# Redesigning an antibody against holo-[acyl-carrier-protein] synthase

The target is bacterial holo-[acyl-carrier-protein] synthase, which activates acyl carrier protein by attaching a phosphopantetheine arm. The site is mostly helical, mixing hydrophobic side chains with positive charges. All structures and binding outcomes here are computed, not measured.

Target sequence: MLGCDIIEIERIEKSILKFGDNFLKHILSDNEIVLYNKRGKKAEFAAGRFAAKEAVSKALGTGIGIDYRFTDIEILPNEHGKPYVYLKSQKKENIEISISHSRMNAVAVCIIKEAE

Starting antibody Fv: VH: DVQLQESGPSLVKPSQTLSLTCSVTGDSLTIGLWSWIRKFPGNRLEYMGYVFYDGSAYYNPSLKSRISITRDTSKNQYYLDLNSVTTEDTATYYCANLLDGYWGQGTLVTVSA VL: DIVLTQSPATLSVTPGNSVSLSCRASQSVGNKLHWYQQKSHESPRLLIKFASESVSGIPSRFSGSGSGTDFTLSINSVETEDFGMYFCQQTSGDPFTFGGGTKLEIK

Modelled complex:
Amino acid sequence: MLGCDIIEIERIEKSILKFGDNFLKHILSDNEIVLYNKRGKKAEFAAGRFAAKEAVSKALGTGIGIDYRFTDIEILPNEHGKPYVYLKSQKKENIEISISHSRMNAVAVCIIKEAE
Amino acid sequence: DVQLQESGPSLVKPSQTLSLTCSVTGDSLTIGLWSWIRKFPGNRLEYMGYVFYDGSAYYNPSLKSRISITRDTSKNQYYLDLNSVTTEDTATYYCANLLDGYWGQGTLVTVSA
Amino acid sequence: DIVLTQSPATLSVTPGNSVSLSCRASQSVGNKLHWYQQKSHESPRLLIKFASESVSGIPSRFSGSGSGTDFTLSINSVETEDFGMYFCQQTSGDPFTFGGGTKLEIK
Repeated sequence: MLGCDIIEIERIEKSILKFGDNFLKHILSDNEIVLYNKRGKKAEFAAGRFAAKEAVSKALGTGIGIDYRFTDIEILPNEHGKPYVYLKSQKKENIEISISHSRMNAVAVCIIKEAE
Repeated sequence: DVQLQESGPSLVKPSQTLSLTCSVTGDSLTIGLWSWIRKFPGNRLEYMGYVFYDGSAYYNPSLKSRISITRDTSKNQYYLDLNSVTTEDTATYYCANLLDGYWGQGTLVTVSA
Repeated sequence: DIVLTQSPATLSVTPGNSVSLSCRASQSVGNKLHWYQQKSHESPRLLIKFASESVSGIPSRFSGSGSGTDFTLSINSVETEDFGMYFCQQTSGDPFTFGGGTKLEIK
């Protein structure tokens, strides 16, 4: 199952500049906010996570907000830096995510693999 | 451009629930804090709260036990419910997207027996 | 809550003169202070964002300055269409709050 999403980084940046944590807390989990801070509080990080979580929700077939809120979907690296998807704190190794961004946009693609 | 329009009753009796709808046109409910703001007689503005695109919400602590803000993305609408109203809740109610500075026209709600 | 104190409460001015409106915050809001105009029977209109940043479609006679706790909205050469209420709003703290307003009226 496949999902993808693209978002203008400037839309995320404007929201962060105006609302700060009041905005970020709706997109990023507490664990992801720690990572966001470590990586220099970059708008492209938050935009990438927004796009990735939208892509996951599309691949699940529900869209965001029915089964999962943004903060229910976490994308966190393991000890070796490999990103893993967590749904409601449960690691999902069959869900693969790729995030890219340019100067202007963030894009994410999600593949949900079937177990054999 | 984005346009917001409030709808709902103009008169509500004390102890009832005030329910308002904000209809959004010109774009989908998207990134932003989809807000309710009220203006009391005497021009005092109060930020009541918001709903986010994924359905999560924030409520001003002064209203926390009485307020609910929800949305319906399929109708491109979001809603205010304010329970147990009193005459002190008489105000003009606005829906707004504060990120871009878009406000509805406002709707006067009078709470009176 | 972050209290925004606007002064004066009422400002009477002859069209063509310039005015300054004050907004003071009870604690620092950085640059997250925004100015709105509300004329009679109209919705609030965003004039200035982030203390000093211009908004598309707003006449250049409106400008903002300040940071932290002290902010000023300046109107150069007031026009008759400028009379009405002016509010500051902060988006730094929780909850967001508005000032009490300054009424700009014809002298």

Numbering runs sequentially along each chain. Antibody residues are marked heavy or light, and all others belong to the target. Each trial modifies the parent, the best design so far, and only improvements are carried forward.

## Trial 1: heavy Ile31 to Pro, light Phe96 to Tyr

Problem: Heavy Ile31 nestles against the target's Ile7, Arg11, Ile12, Phe23 and Phe50, and light Phe96 against Phe19 and Asn22. Would these replacements make the binder better?

Solution: Probably not; it looks worse. Tyrosine hydrogen-bonds to Asn22, but proline loses Ile7 and Arg11, perhaps underfilling the patch.

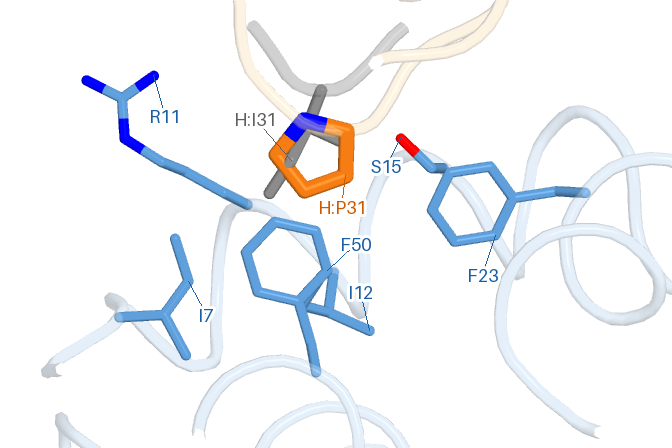
Heavy Ile31 to Pro near Ile7, Arg11 and Phe23, with the old side chain gray, the new orange and target residues blue. Throughout, dashed lines are the polar contacts of just the one model drawn; the text follows the consensus of the predictions, so the two can differ.

## Trial 2: heavy Tyr53 to Phe, Tyr58 to Arg, Leu99 to Ile

Problem: Heavy Tyr53 contacts Ile64 and Phe70, heavy Tyr58 grazes Lys25, and heavy Leu99 meets Lys14, Lys18 and Phe19. Is this variant a stronger or weaker binder than the parent?

Solution: A weaker one, as predicted. Phenylalanine adds Glu54 and arginine only brushes His26. Isoleucine trades both lysines for Ser15, which may contribute.

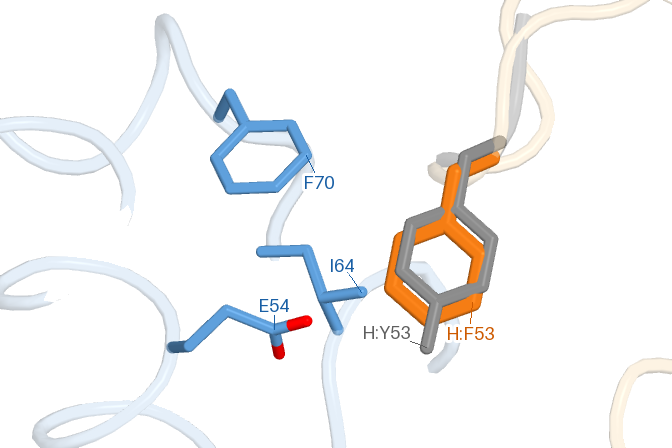
Heavy Tyr53 to Phe beside Glu54, Ile64 and Phe70.

## Trial 3: light Phe50 to Asn, Thr91 to Phe, Phe96 to Asp

Problem: Together these residues cover Leu17, Lys18, Phe19 and Asn22, and light Thr91 hydrogen-bonds to Lys18's backbone. Is the variant an improvement?

Solution: No, it is a large predicted step backward. No reliable pose emerges, so new contacts are unknown. Losing two contacting rings and a hydroxyl is plausibly too much.

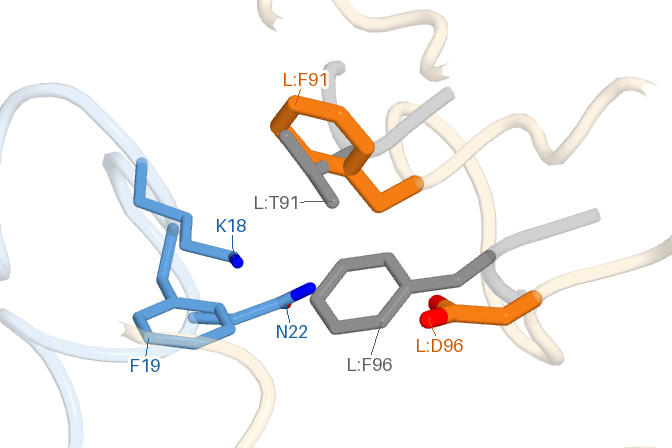
Light Thr91 to Phe and Phe96 to Asp, with target Lys18, Phe19 and Asn22.

## Trial 4: heavy Leu99 to Trp, light Phe50 to Leu, light Phe96 to Tyr

Problem: Heavy Leu99 and light Phe50 both lean on Lys18, and light Phe96 on Phe19 and Asn22. Is this an upgrade or a downgrade?

Solution: A predicted downgrade. Tryptophan and tyrosine gain hydrogen bonds, but light Leu50 misses Lys18 and heavy Tyr50 loses its bond to Asn22's backbone. The losses may outweigh the gains.

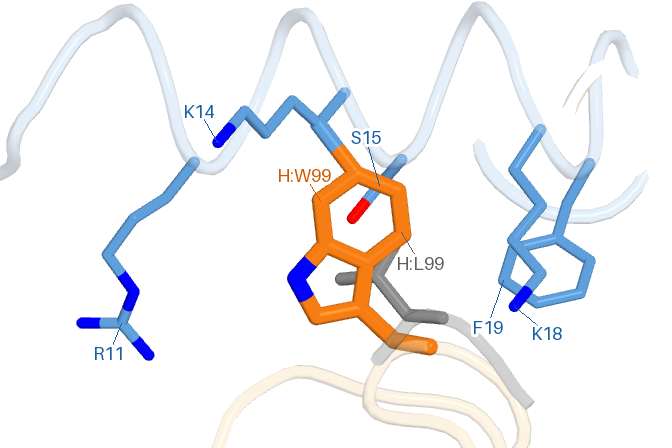
Heavy Leu99 to Trp near Lys14, Ser15, Lys18 and Phe19.

## Trial 5: heavy Tyr58 to Phe, light Lys32 to Leu

Problem: Heavy Tyr58 grazes Lys25, and light Lys32 skims Ile16 through Gly20. How would binding shift?

Solution: It would probably strengthen, and this becomes the parent. Phenylalanine makes no lasting contact, leucine brushes Leu17 and Lys18, and heavy Leu99's backbone now hydrogen-bonds to Lys18. Removing a positive charge near Lys18 may help, though neither replacement is tested alone.

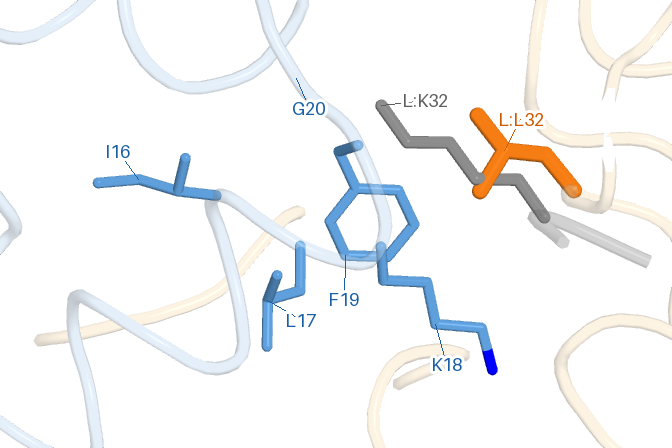
Light Lys32 to Leu beside Leu17 and Lys18.

## Trial 6: light Leu32 to Arg, Thr91 to Asp

Problem: Light Leu32 brushes Leu17 and Lys18, while light Thr91 bonds to Lys18's backbone and touches Phe19. Would charges here make the binder better?

Solution: Probably not; it looks far worse. Arginine hydrogen-bonds to the Leu17 and Lys18 backbones, and aspartate forms a salt bridge with Lys18. Threonine's contacts vanish, however, and taking charges out of water may cost more than the new bonds repay.

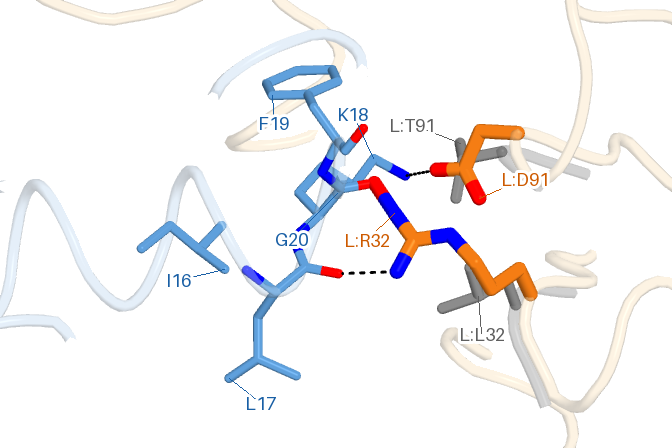
Light Leu32 to Arg and Thr91 to Asp around target Leu17, Lys18 and Phe19.

## Trial 7: heavy Ile31 to Val, Leu99 to Ala

Problem: Heavy Ile31 occupies the patch around Phe23, and heavy Leu99 spans Lys14, Lys18 and Phe19. Is the trimmed variant a stronger or weaker binder?

Solution: Neither; it is predicted to bind equivalently. Valine keeps all of isoleucine's partners. Alanine retains only Phe19, suggesting that heavy position 99 can spare its lysine contacts, so their loss alone hardly explains trial 2.

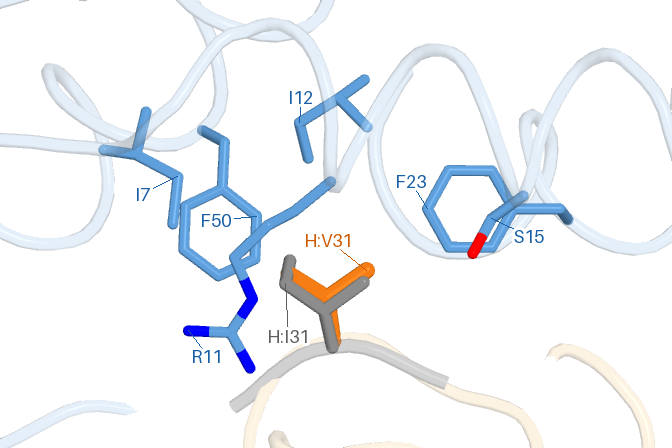
Heavy Ile31 to Val among Ile12, Phe23 and Phe50.

## Trial 8: heavy Asp54 to Phe, Ser56 to Lys, Leu98 to Phe

Problem: Heavy Asp54 hydrogen-bonds to Phe70's backbone and heavy Ser56 to His26, and both touch Arg69. Heavy Leu98's backbone bonds to Lys18. Is the variant an improvement?

Solution: No, it is a large predicted step backward, with no dependable pose. Bulkier residues may break the short polar contacts, and lysine could repel Arg69.

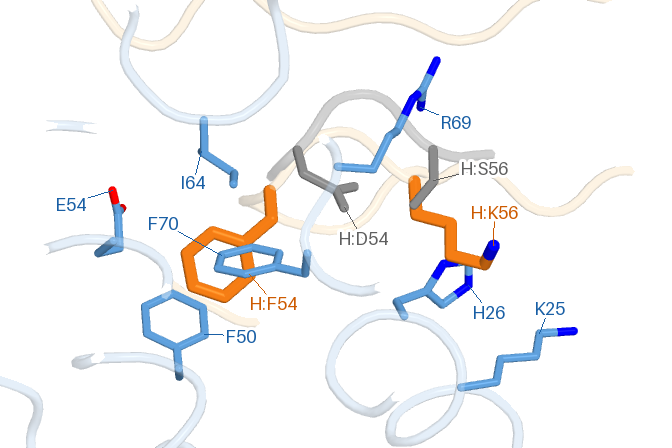
Heavy Asp54 to Phe and Ser56 to Lys, laid onto the parent's pose near target His26, Arg69 and Phe70.

## Trial 9: light Leu32 to Thr, Thr91 to Gln

Problem: Light Leu32 skims Leu17 and Lys18, and light Thr91 holds Lys18's backbone and Phe19. Is this an upgrade or a downgrade?

Solution: A predicted downgrade. Light Thr32 makes no steady contact, glutamine only grazes the target, and heavy Leu98 and heavy Leu99 lose their bonds to Lys18. Glutamine may be too long for this spot.

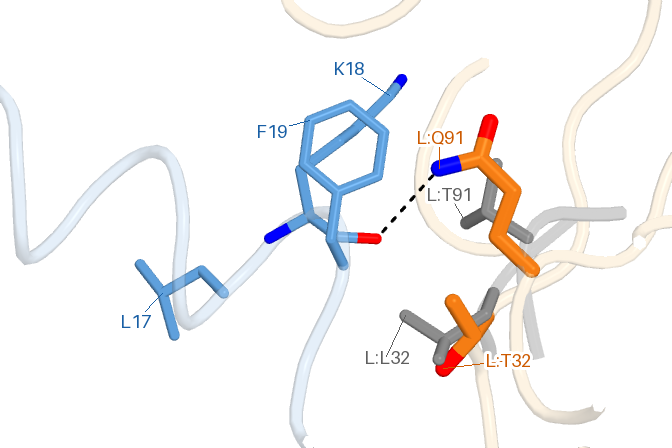
Light Thr91 to Gln and Leu32 to Thr near target Leu17, Lys18 and Phe19.

## Trial 10: heavy Ile31 to Val, light Val55 to Ala

Problem: Heavy Ile31 sits in the Phe23 patch, whereas light Val55 has no steady target partner. How would binding shift?

Solution: It would probably not shift. Valine again preserves the packing and alanine stays clear of the target, so isoleucine's extra carbon seems dispensable.

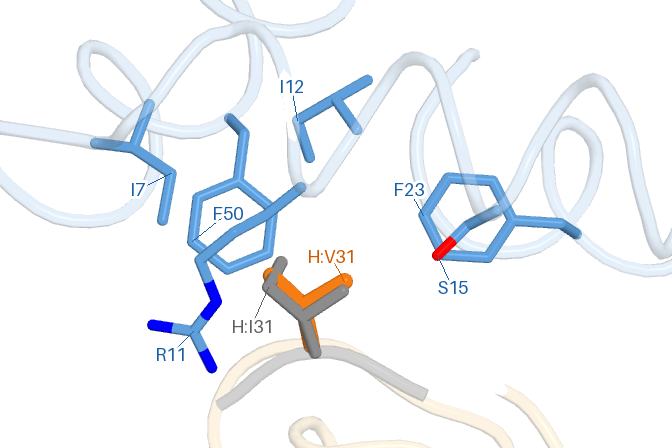
Heavy Ile31 to Val near Ile7, Arg11 and Phe23.

## Trial 11: heavy Ile31 to Asp, Tyr53 to Lys

Problem: Heavy Ile31 touches Arg11 and its hydrophobic neighbours. Heavy Tyr53 lies against Phe50, Ile64 and Phe70 and hydrogen-bonds to Glu54. Would complementary charges make the binder better?

Solution: Probably not; it looks far worse. Salt bridges form with Arg11 and Glu54, but these positions lose most of their hydrophobic packing, which apparently matters more.

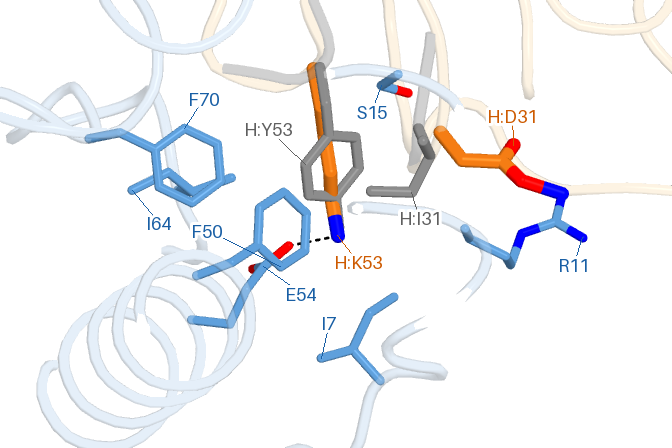
Heavy Ile31 to Asp and Tyr53 to Lys, with target Arg11, Phe50 and Glu54.

## Trial 12: light Leu32 to Lys, Thr91 to Ser

Problem: Light Leu32 grazes Leu17 and Lys18, and light Thr91 engages Lys18 and Phe19. Is this variant a stronger or weaker binder?

Solution: A weaker one, by prediction. Serine keeps threonine's contacts and lysine stays peripheral, so the contacts explain little. Restoring positive charge near Lys18 would fit the pattern of trials 5 and 6.

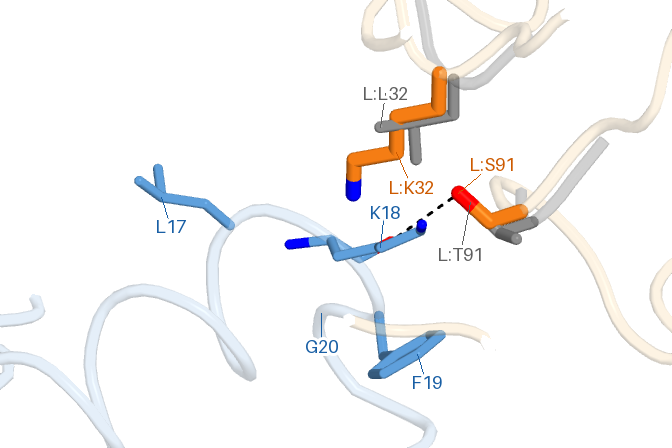
Light Thr91 to Ser and Leu32 to Lys beside target Lys18 and Phe19.

## Trial 13: heavy Gly32 to Asp, light Asp94 to Leu

Problem: Heavy Gly32 has no steady contact. Light Asp94 hydrogen-bonds to Asn22 and forms a salt bridge with Lys25. Is the variant an improvement?

Solution: Yes, a predicted improvement, and the new parent. Leucine rests against Asn22, light Ser92's backbone bonds to that residue, and heavy Asp32 brushes Phe19. Better packing or an acid nearer Arg11 could be responsible.

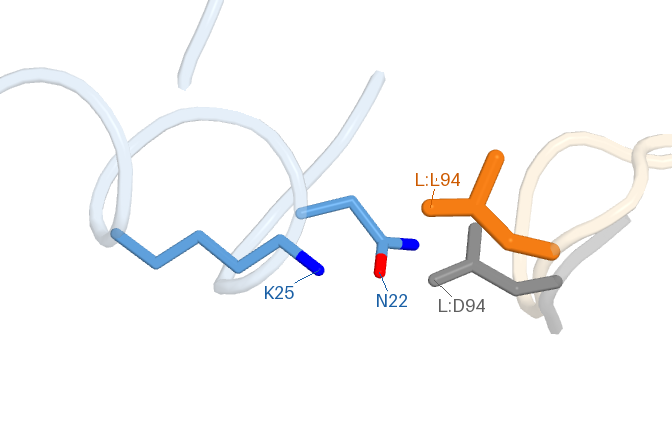
Light Asp94 to Leu beside Asn22 and Lys25.

## Trial 14: heavy Phe52 to Leu, light Ser92 to Tyr

Problem: Heavy Phe52 contacts Phe23, His26, Ile27 and Phe70, and light Ser92's backbone bonds to Asn22. Is this an upgrade or a downgrade?

Solution: A large predicted downgrade. Leucine misses Ile27 and Phe70, while light Tyr92 merely grazes Asn22. The underfilled pocket and the lost bond may both count.

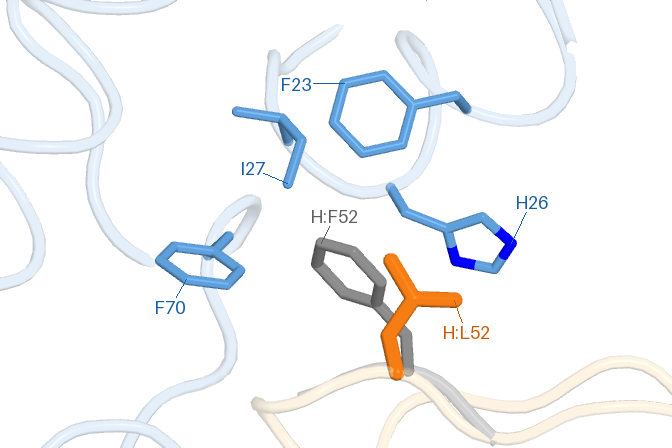
Heavy Phe52 to Leu among Phe23, His26, Ile27 and Phe70.

## Trial 15: heavy Asp27 to Trp, heavy Tyr50 to Trp, light Gly93 to Asp

Problem: Heavy Asp27 pairs with Arg11, heavy Tyr50 hydrogen-bonds to His26, and light Gly93 skims Asn22. How would binding shift?

Solution: It would likely weaken. Heavy Trp50 keeps the His26 contacts, but the other two replacements make no steady contact. Arg11 loses its links to heavy positions 27 and 30, a possible cause, though it gains heavy Asp100.

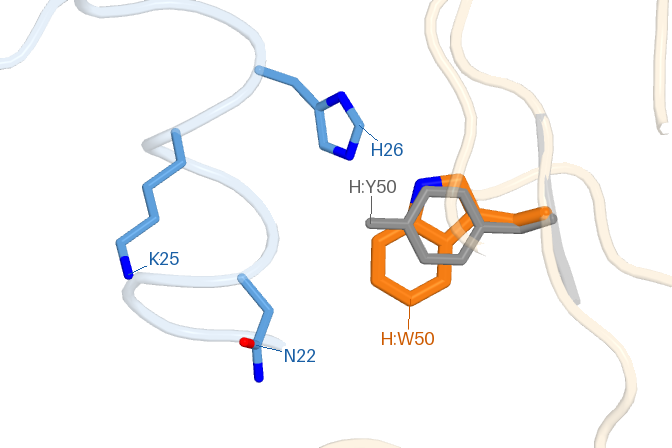
Heavy Tyr50 to Trp near Asn22, Lys25 and His26.

## Trial 16: heavy Phe52 to Val, light Phe96 to Ile

Problem: Heavy Phe52 reaches Phe23, His26, Ile27 and Phe70, and light Phe96 rests on Phe19. Would smaller side chains make the binder better?

Solution: Probably not; it looks worse. Valine keeps only His26 and isoleucine scarcely reaches Phe19, suggesting that hydrophobicity cannot substitute for a ring's reach.

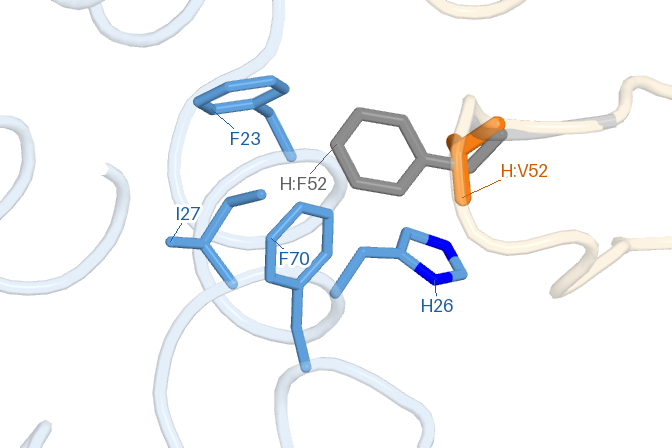
Heavy Phe52 to Val with Phe23, His26, Ile27 and Phe70.

## Trial 17: heavy Ile31 to Val, Leu99 to Val, Gly101 to Asp

Problem: Heavy Ile31 fills the Phe23 patch, heavy Leu99 covers Lys14, Ser15, Lys18 and Phe19, and heavy Gly101 has no steady partner. Is this variant a stronger or weaker binder?

Solution: A stronger one, by prediction, and it is kept. Both valines retain most contacts, heavy Asp32 hydrogen-bonds to Ser15, and heavy Leu33 reaches Phe23. Heavy Asp101 makes no lasting contact but might complement the site's positive charge. No single replacement can be credited.

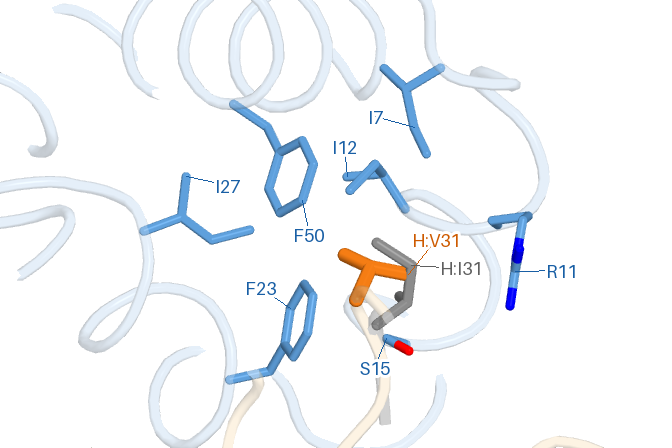
Heavy Ile31 to Val beside Arg11, Ile12, Phe23 and Phe50.

## What the target wants

The best design comes from trial 17 and is predicted to bind far better than the start. It carries Val31, Asp32, Phe58, Val99 and Asp101 in the heavy chain, and Leu32 and Leu94 in the light.

Final sequence: VH: DVQLQESGPSLVKPSQTLSLTCSVTGDSLTVDLWSWIRKFPGNRLEYMGYVFYDGSAFYNPSLKSRISITRDTSKNQYYLDLNSVTTEDTATYYCANLVDDYWGQGTLVTVSA VL: DIVLTQSPATLSVTPGNSVSLSCRASQSVGNLLHWYQQKSHESPRLLIKFASESVSGIPSRFSGSGSGTDFTLSINSVETEDFGMYFCQQTSGLPFTFGGGTKLEIK

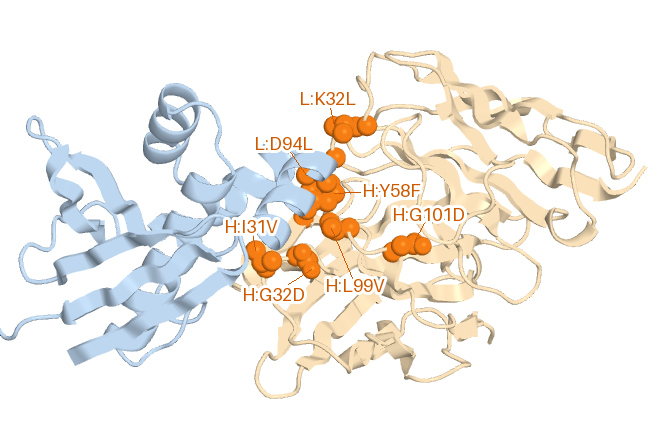
The final complex, with the target pale blue, the binder pale orange and side chains that differ from the start as orange spheres.

The predictions favor hydrophobic packing on the target's Ile12, Phe23, Ile27, Phe50 and Phe70, supplied by isoleucine or valine at heavy 31, phenylalanine at heavy 52 and tyrosine at heavy 53. Along Leu17 to Asn22, they favor phenylalanine at light 50 and 96, threonine at light 91, and leucine at light 32 and 94. Heavy 99 accommodates leucine, valine or alanine.

Around this packing, they favor aspartates at heavy 27, 32 and 100 facing Arg11 and Lys14, with hydrogen bonds from heavy Tyr50 and heavy Ser56 to His26, and from heavy Asp54 to Phe70's backbone.

Because the replacements come in groups, the cautions are inferences. Avoid trading hydrophobic packing for salt bridges, shrinking the contacting rings, enlarging or charging light 91, or placing positive charge beside Lys18.